A nanobody against a helix-turn-helix protein

Our target is a helix-turn-helix domain-containing protein from Actinomycetes: MKAESRRAALTREELLALPAVIDLQTAARAFGMGRTKAYDLARAGEFPCRVLRINNIYHVPTAELLRVLGVSEDSTDPVDDGPER

The starting nanobody, numbered sequentially rather than by an antibody scheme, is: QVQLVQSGGGLVQAGGSLRLSCAASVRDADIFNMGWYRQAPGKQRELVADIGSVVGPYYADSGKGRFTISRDNAKNTVYLQMNRLKPEDTAVYYCHARYIYKGAYEAWGQGTQVTVSS

Predicted complex (target, then binder):
């Protein structure tokens, strides 16, 4: 296992096979985001998808990750953040 | 944040090919997904193909085997090579990007007409 292969591709199939809840690092990898940025955004409540904080550990629901990435099985719905944000 | 400028498109005979390009102008944002949607008259906009910075390419069934998406990360540009075009591919094609700027956001290109004649 090499440390942090940012150029390694994830397949859609690999994403759909993730456990129902994953750690912050795994979610950040799917965005091409480094560890430091992921943690800073999570603390600020600005991570791209919902983050749960359980026992001082950040967790990400995989369903939320997939929705934000546009990888849901019924992904005709856009990311719902409208033009007026 | 992110602005998308499309090029390519136009009129082509059935069986022909077109290449669409979409260049992103990025300001304080990180693009993690880019792709193409299309909308034919009277129909809903549908995903054609997309590709992530880490997540590999995805193709909707309508273009699978005929279309190839690619990304030049150095130029923040995505390309859609469309081969063996059919009249049913006629639509306005929109470039789309998803990006991070204190949360997740998306941007759309201006649209380009692709018309495939028999």
């Amino acid at each position: 296992m090499k440390a942090e292969s940012r150029r390694a591709a994830l397949t859609r199939e690999e994403l759909l096979a993730l456990p129902a809840v994953i750690d912050l690092q795994t979610a950040a990898r799917a965005f091409g985001m480094g560890r430091t940025k992921a943690y800073d955004l999570a603390r600020a409540g600005e991570f791209p998808c919902r983050v749960l904080r359980i026992n001082n550990i950040y967790h990400v629901p995989t369903a939320e990750l997939l929705r934000v990435l546009g990888v849901s099985e019924d992904s005709t719905d856009p990311v719902d953040d409208g033009p007026e944000r | 944040q992110v602005q998308l400028v499309q090029s390519g498109g136009g009129l082509v005979q059935a069986g022909g090919s077109l290449r669409l390009s979409c260049a992103a102008s990025v300001r304080d944002a990180d693009i993690f997904n880019m792709g193409w949607y299309r909308q034919a008259p009277g129909k809903q906009r549908e995903l054609v193909a997309d590709i992530g910075s880490v997540v590999g390419p995805y193709y909707a069934d309508s273009g699978k085997g005929r279309f190839t998406i690619s990304r030049d990360n150095a130029k923040n540009t995505v390309y859609l090579q469309m081969n063996r075009l059919k009249p049913e591919d006629t639509a306005v094609y929109y470039c789309h990007a998803r990006y991070i700027y204190k949360g997740a956001y998306e941007a759309w290109g201006q649209g380009t007409q692709v018309t495939v004649s028999s």

The site centers on the target's hydrophobic Leu15, Phe31, Pro48, Val68 and Leu69, bordered by charged residues and a loop carrying Leu10. From CDR1, the nanobody's Phe32 rests on target Phe31, Val68 and Leu69, while its Asp30 forms a salt bridge with target Lys37. CDR2 pairs backbone to backbone with target Leu10, and CDR3 reaches target Phe31, Glu46 and Pro48. Every structure and outcome we discuss is computed, and nothing has been measured.

We begin with V54F, which is predicted to weaken binding. The nanobody's Val54 lies against target Leu10 and shares a backbone hydrogen bond with it. With phenylalanine, the model cannot place the nanobody reliably, perhaps because the ring needs more room than this spot offers.

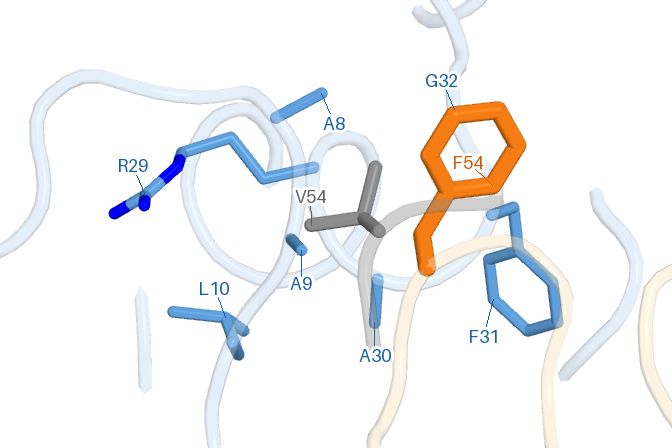
V54F near target Leu10 and Phe31, with the old side chain gray, the new one orange and target residues blue. These views use one predicted model apiece and draw its polar contacts as dashes; the discussion ignores those that don't recur across predictions.

Next comes D30L+F32Y, and predicted affinity decreases. Leucine cannot keep the salt bridge to target Lys37, while tyrosine adds a hydroxyl to the ring at position 32. No dependable structure emerges, and this step alone cannot separate the two changes.

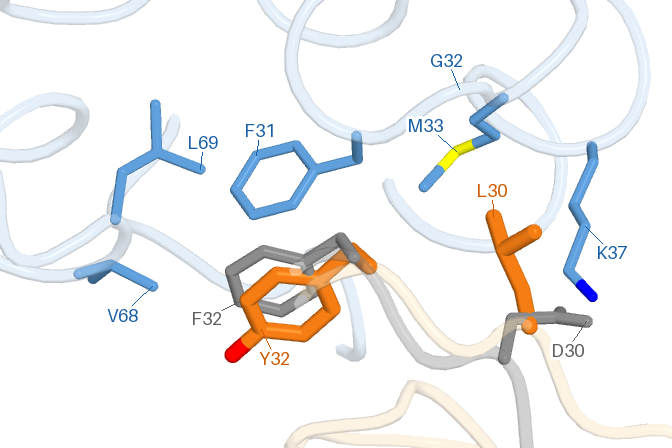
D30L+F32Y with target Phe31, Lys37, Val68 and Leu69.

F32Y by itself is computed to be favorable. The nanobody shifts, and the ring keeps its contacts with target Phe31, Val68 and Leu69 while gaining a hydrogen bond to the Val68 backbone. Tyrosine seems to suit a greasy patch with a polar partner within reach. We keep it, and D30L becomes the likely cause of the previous loss.

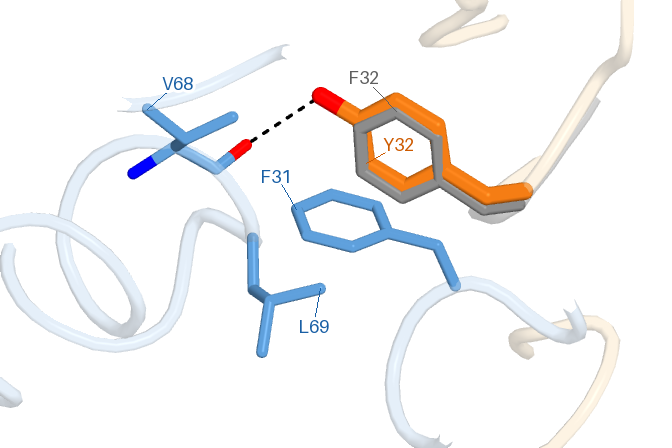
F32Y beside target Phe31, Val68 and Leu69.

Adding V55I+E106S increases predicted affinity, and the nanobody shifts again. Where its Val55 touched target Leu15, the longer isoleucine also reaches Leu69. Its Glu106 had no stable partner, and the serine only grazes target Val79 and Asp80. Fuller packing could explain the gain, as could removing an acid near that aspartate. Both changes go forward.

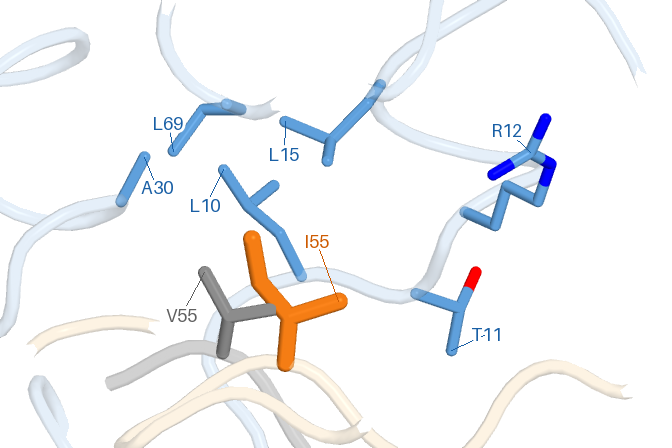
V55I among target Leu10, Leu15 and Leu69.

With R98K+G103A, predicted affinity decreases sharply. In the best design so far, Arg98 leans on target Leu69, and Gly103 makes a backbone hydrogen bond with target Glu46. The variant has no trustworthy placement. Lysine lacks arginine's broad, flat tip and alanine restricts the backbone, so either could be responsible.

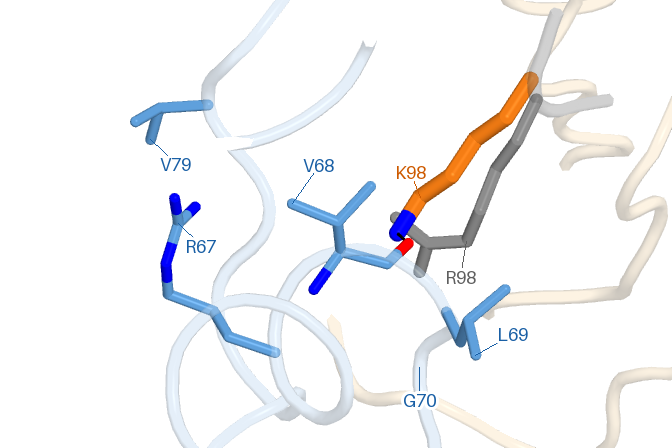
R98K near target Val68, Leu69 and Gly70.

V54I+R98K is computed to be strongly unfavorable, again without a reliable complex. The nanobody's Val54 at this stage just brushes the target around Leu10 and Phe31. Isoleucine may crowd that space, but the lysine prevents us from assigning blame.

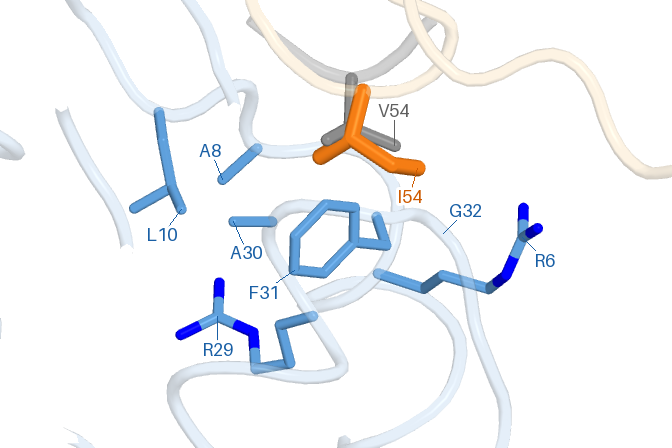
V54I near target Leu10, Ala30 and Phe31.

The pair Y32Q+S53T is predicted to weaken binding greatly, leaving the nanobody's position uncertain. Glutamine can hydrogen-bond, but has no ring to cover target Phe31, Val68 and Leu69. That is a plausible cause, although threonine also adds bulk where the nanobody's Ser53 skims target Phe31 and Gly32.

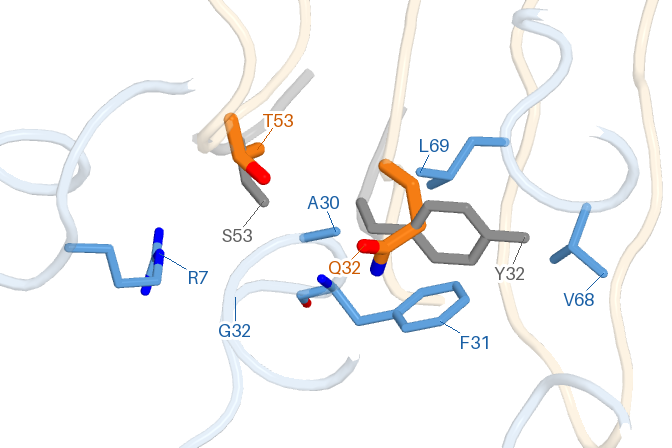
Y32Q+S53T with target Phe31, Gly32, Val68 and Leu69.

For Y58K+S106H, predicted affinity decreases. The nanobody's Tyr58 lay against target Arg12. Lysine keeps that contact and hydrogen-bonds to the backbone of target Gly70, but brings positive charges together. Histidine settles against target Val79 and Asp80. Repulsion may outweigh these new contacts.

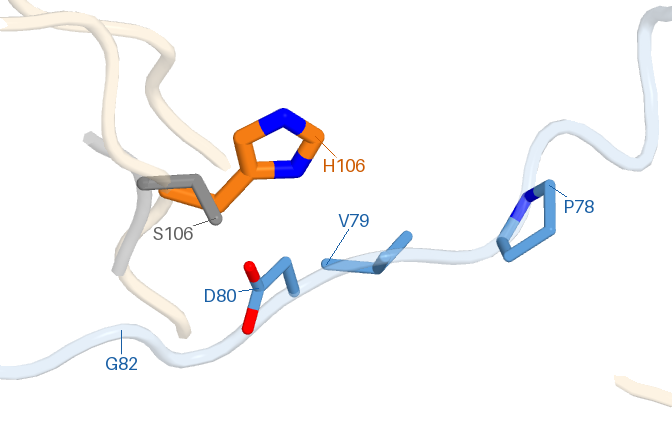
S106H beside target Pro78, Val79 and Asp80.

G103P is computed to be unfavorable. Proline gains contact with target Pro48, but the backbone hydrogen bond to target Glu46 disappears. Proline is rigid and has no amide hydrogen, and its packing apparently cannot repay the lost bond.

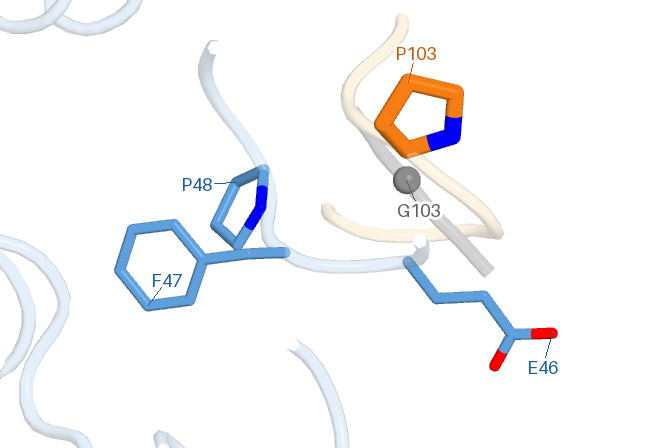
G103P next to target Glu46, Phe47 and Pro48.

The combination S53P+G56T+Y105N is predicted to strengthen binding. The nanobody's Gly56 had come to touch target Leu10 only lightly. Threonine restores the backbone pairing and adds a side-chain hydrogen bond to the Leu10 backbone. Pro53 gives up serine's faint contacts but may stiffen CDR2, and position 105 has no lasting target contact before or after. Threonine offers the most visible explanation, though it is not tested alone. We carry all three forward.

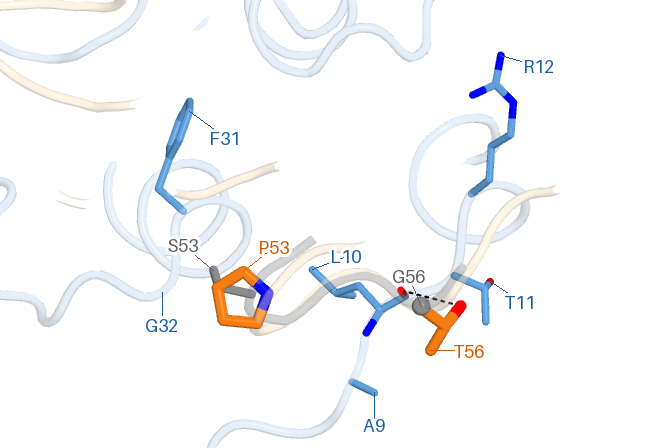
S53P+G56T with target Leu10, Arg12, Phe31 and Gly32.

With Y32W+V54D+G103R, predicted affinity decreases steeply, and no convincing complex forms. Tryptophan removes the hydroxyl available to target Val68, aspartate puts a charge where valine meets target Leu10, and arginine replaces the flexible glycine bonded to target Glu46. Any of these could be costly.

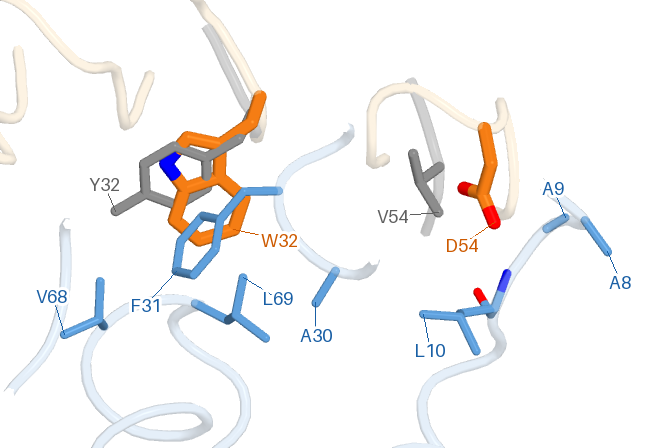
Y32W+V54D, with the variant laid onto the earlier design's pose, near target Leu10, Phe31, Val68 and Leu69.

D30A+Y32W is also computed to be highly unfavorable, with no settled placement. Alanine cannot pair with target Lys37, and the larger ring may fit poorly against target Phe31, Val68 and Leu69. We cannot tell their effects apart.

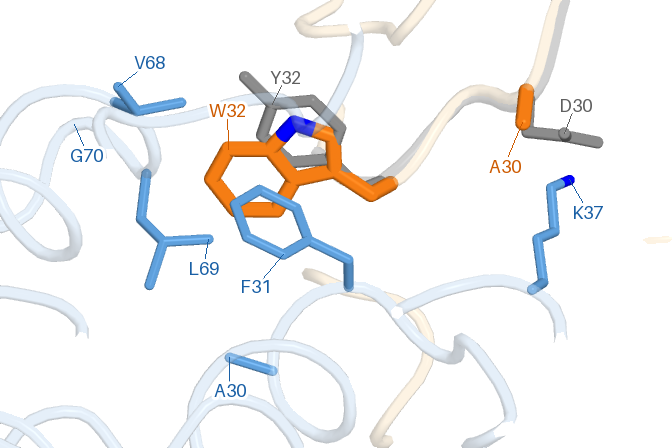
D30A+Y32W, with the variant laid onto the earlier design's pose, near target Phe31, Lys37 and Val68.

Now take N33F, which is predicted to weaken binding considerably. The nanobody's Asn33 hardly reaches target Leu69, whereas phenylalanine presses against both Leu69 and Val71. The contacts look richer, so they do not explain this result.

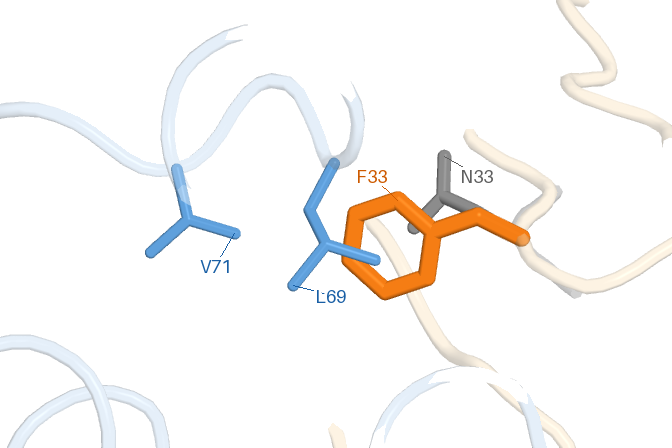
N33F beside target Leu69 and Val71.

Predicted affinity decreases with I55L+R98K. Leucine retains target Leu15 and Leu69 and adds Leu10. The nanobody's Arg98, however, by now both rests on target Leu69 and forms a salt bridge with target Asp81, and lysine trades these for a hydrogen bond to the Leu69 backbone. A new salt bridge from the nanobody's Asp50 to target Arg12 does not rescue the design. Every variant carrying R98K has lost ground, which suggests arginine matters, but the change is never isolated.

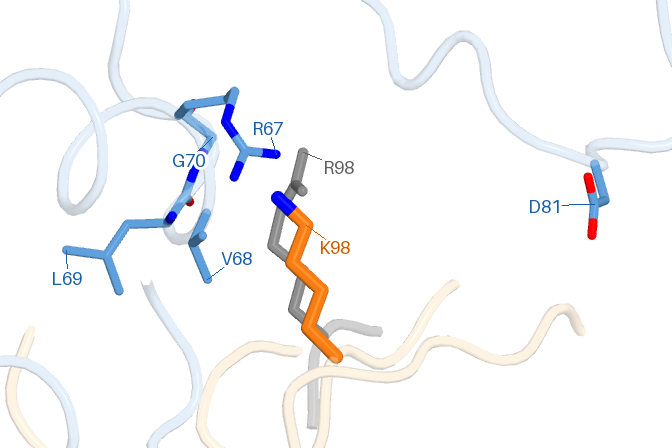
R98K with target Leu69, Gly70 and Asp81.

V54T is computed to be very unfavorable. Threonine keeps the backbone bond to target Leu10 and gains a hydrogen bond to the backbone of target Arg29, but loses valine's packing on Leu10. The two side chains are nearly the same size, so nonpolar character seems important here. Together with the phenylalanine result, this points to a snug hydrophobic fit.

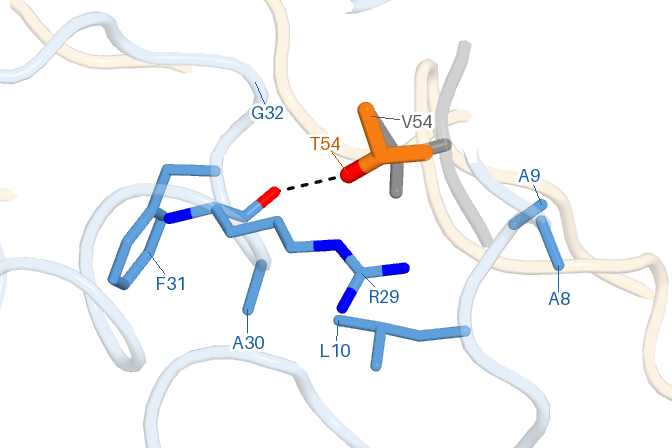
V54T near target Leu10, Arg29 and Phe31.

Y58K on its own is predicted to weaken binding. A ring lying against target Arg12 gives way to a nearby like charge, and the nanobody's Arg98 also loses its packing on target Leu69. This supports repulsion as an explanation for the earlier decline with Y58K+S106H.

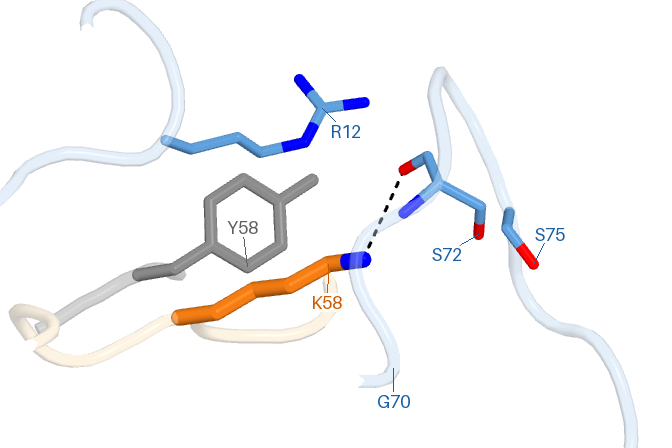
Y58K near target Arg12 and Gly70.

The best design overall therefore carries F32Y+S53P+V55I+G56T+Y105N+E106S: QVQLVQSGGGLVQAGGSLRLSCAASVRDADIYNMGWYRQAPGKQRELVADIGPVITPYYADSGKGRFTISRDNAKNTVYLQMNRLKPEDTAVYYCHARYIYKGANSAWGQGTQVTVSS

Its predicted binding is much stronger than that of the starting nanobody, although the modelled interface is only moderately confident. Alongside the loops, its framework residues Tyr37, Arg45 and Trp108 gather against target Pro78.

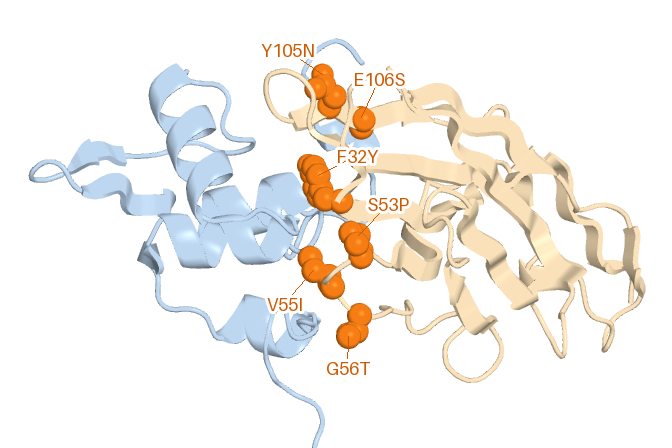
The final complex, target pale blue and nanobody pale orange, with side chains that differ from the start as orange spheres.

So what does this target want? The predictions favor tyrosine at nanobody position 32, covering the hydrophobic patch and hydrogen-bonding to target Val68, and a small nonpolar valine at 54 against target Leu10. With less direct evidence, they favor isoleucine at 55 spanning target Leu15 and Leu69, and threonine at 56 bonding to the Leu10 backbone.

They also favor keeping the nanobody's Asp30 opposite target Lys37, its Tyr58 against target Arg12, and its Arg98 by target Leu69 and Asp81. Its Gly103 holds the backbone link to target Glu46, with the nonpolar Ile100 and Ala104 resting on target Pro48. The predictions argue against a ring or polar group at 54, phenylalanine at 33, positive charge at 58 and proline at 103. Extra contacts alone are a poor guide, particularly when they replace ones that already suit the site.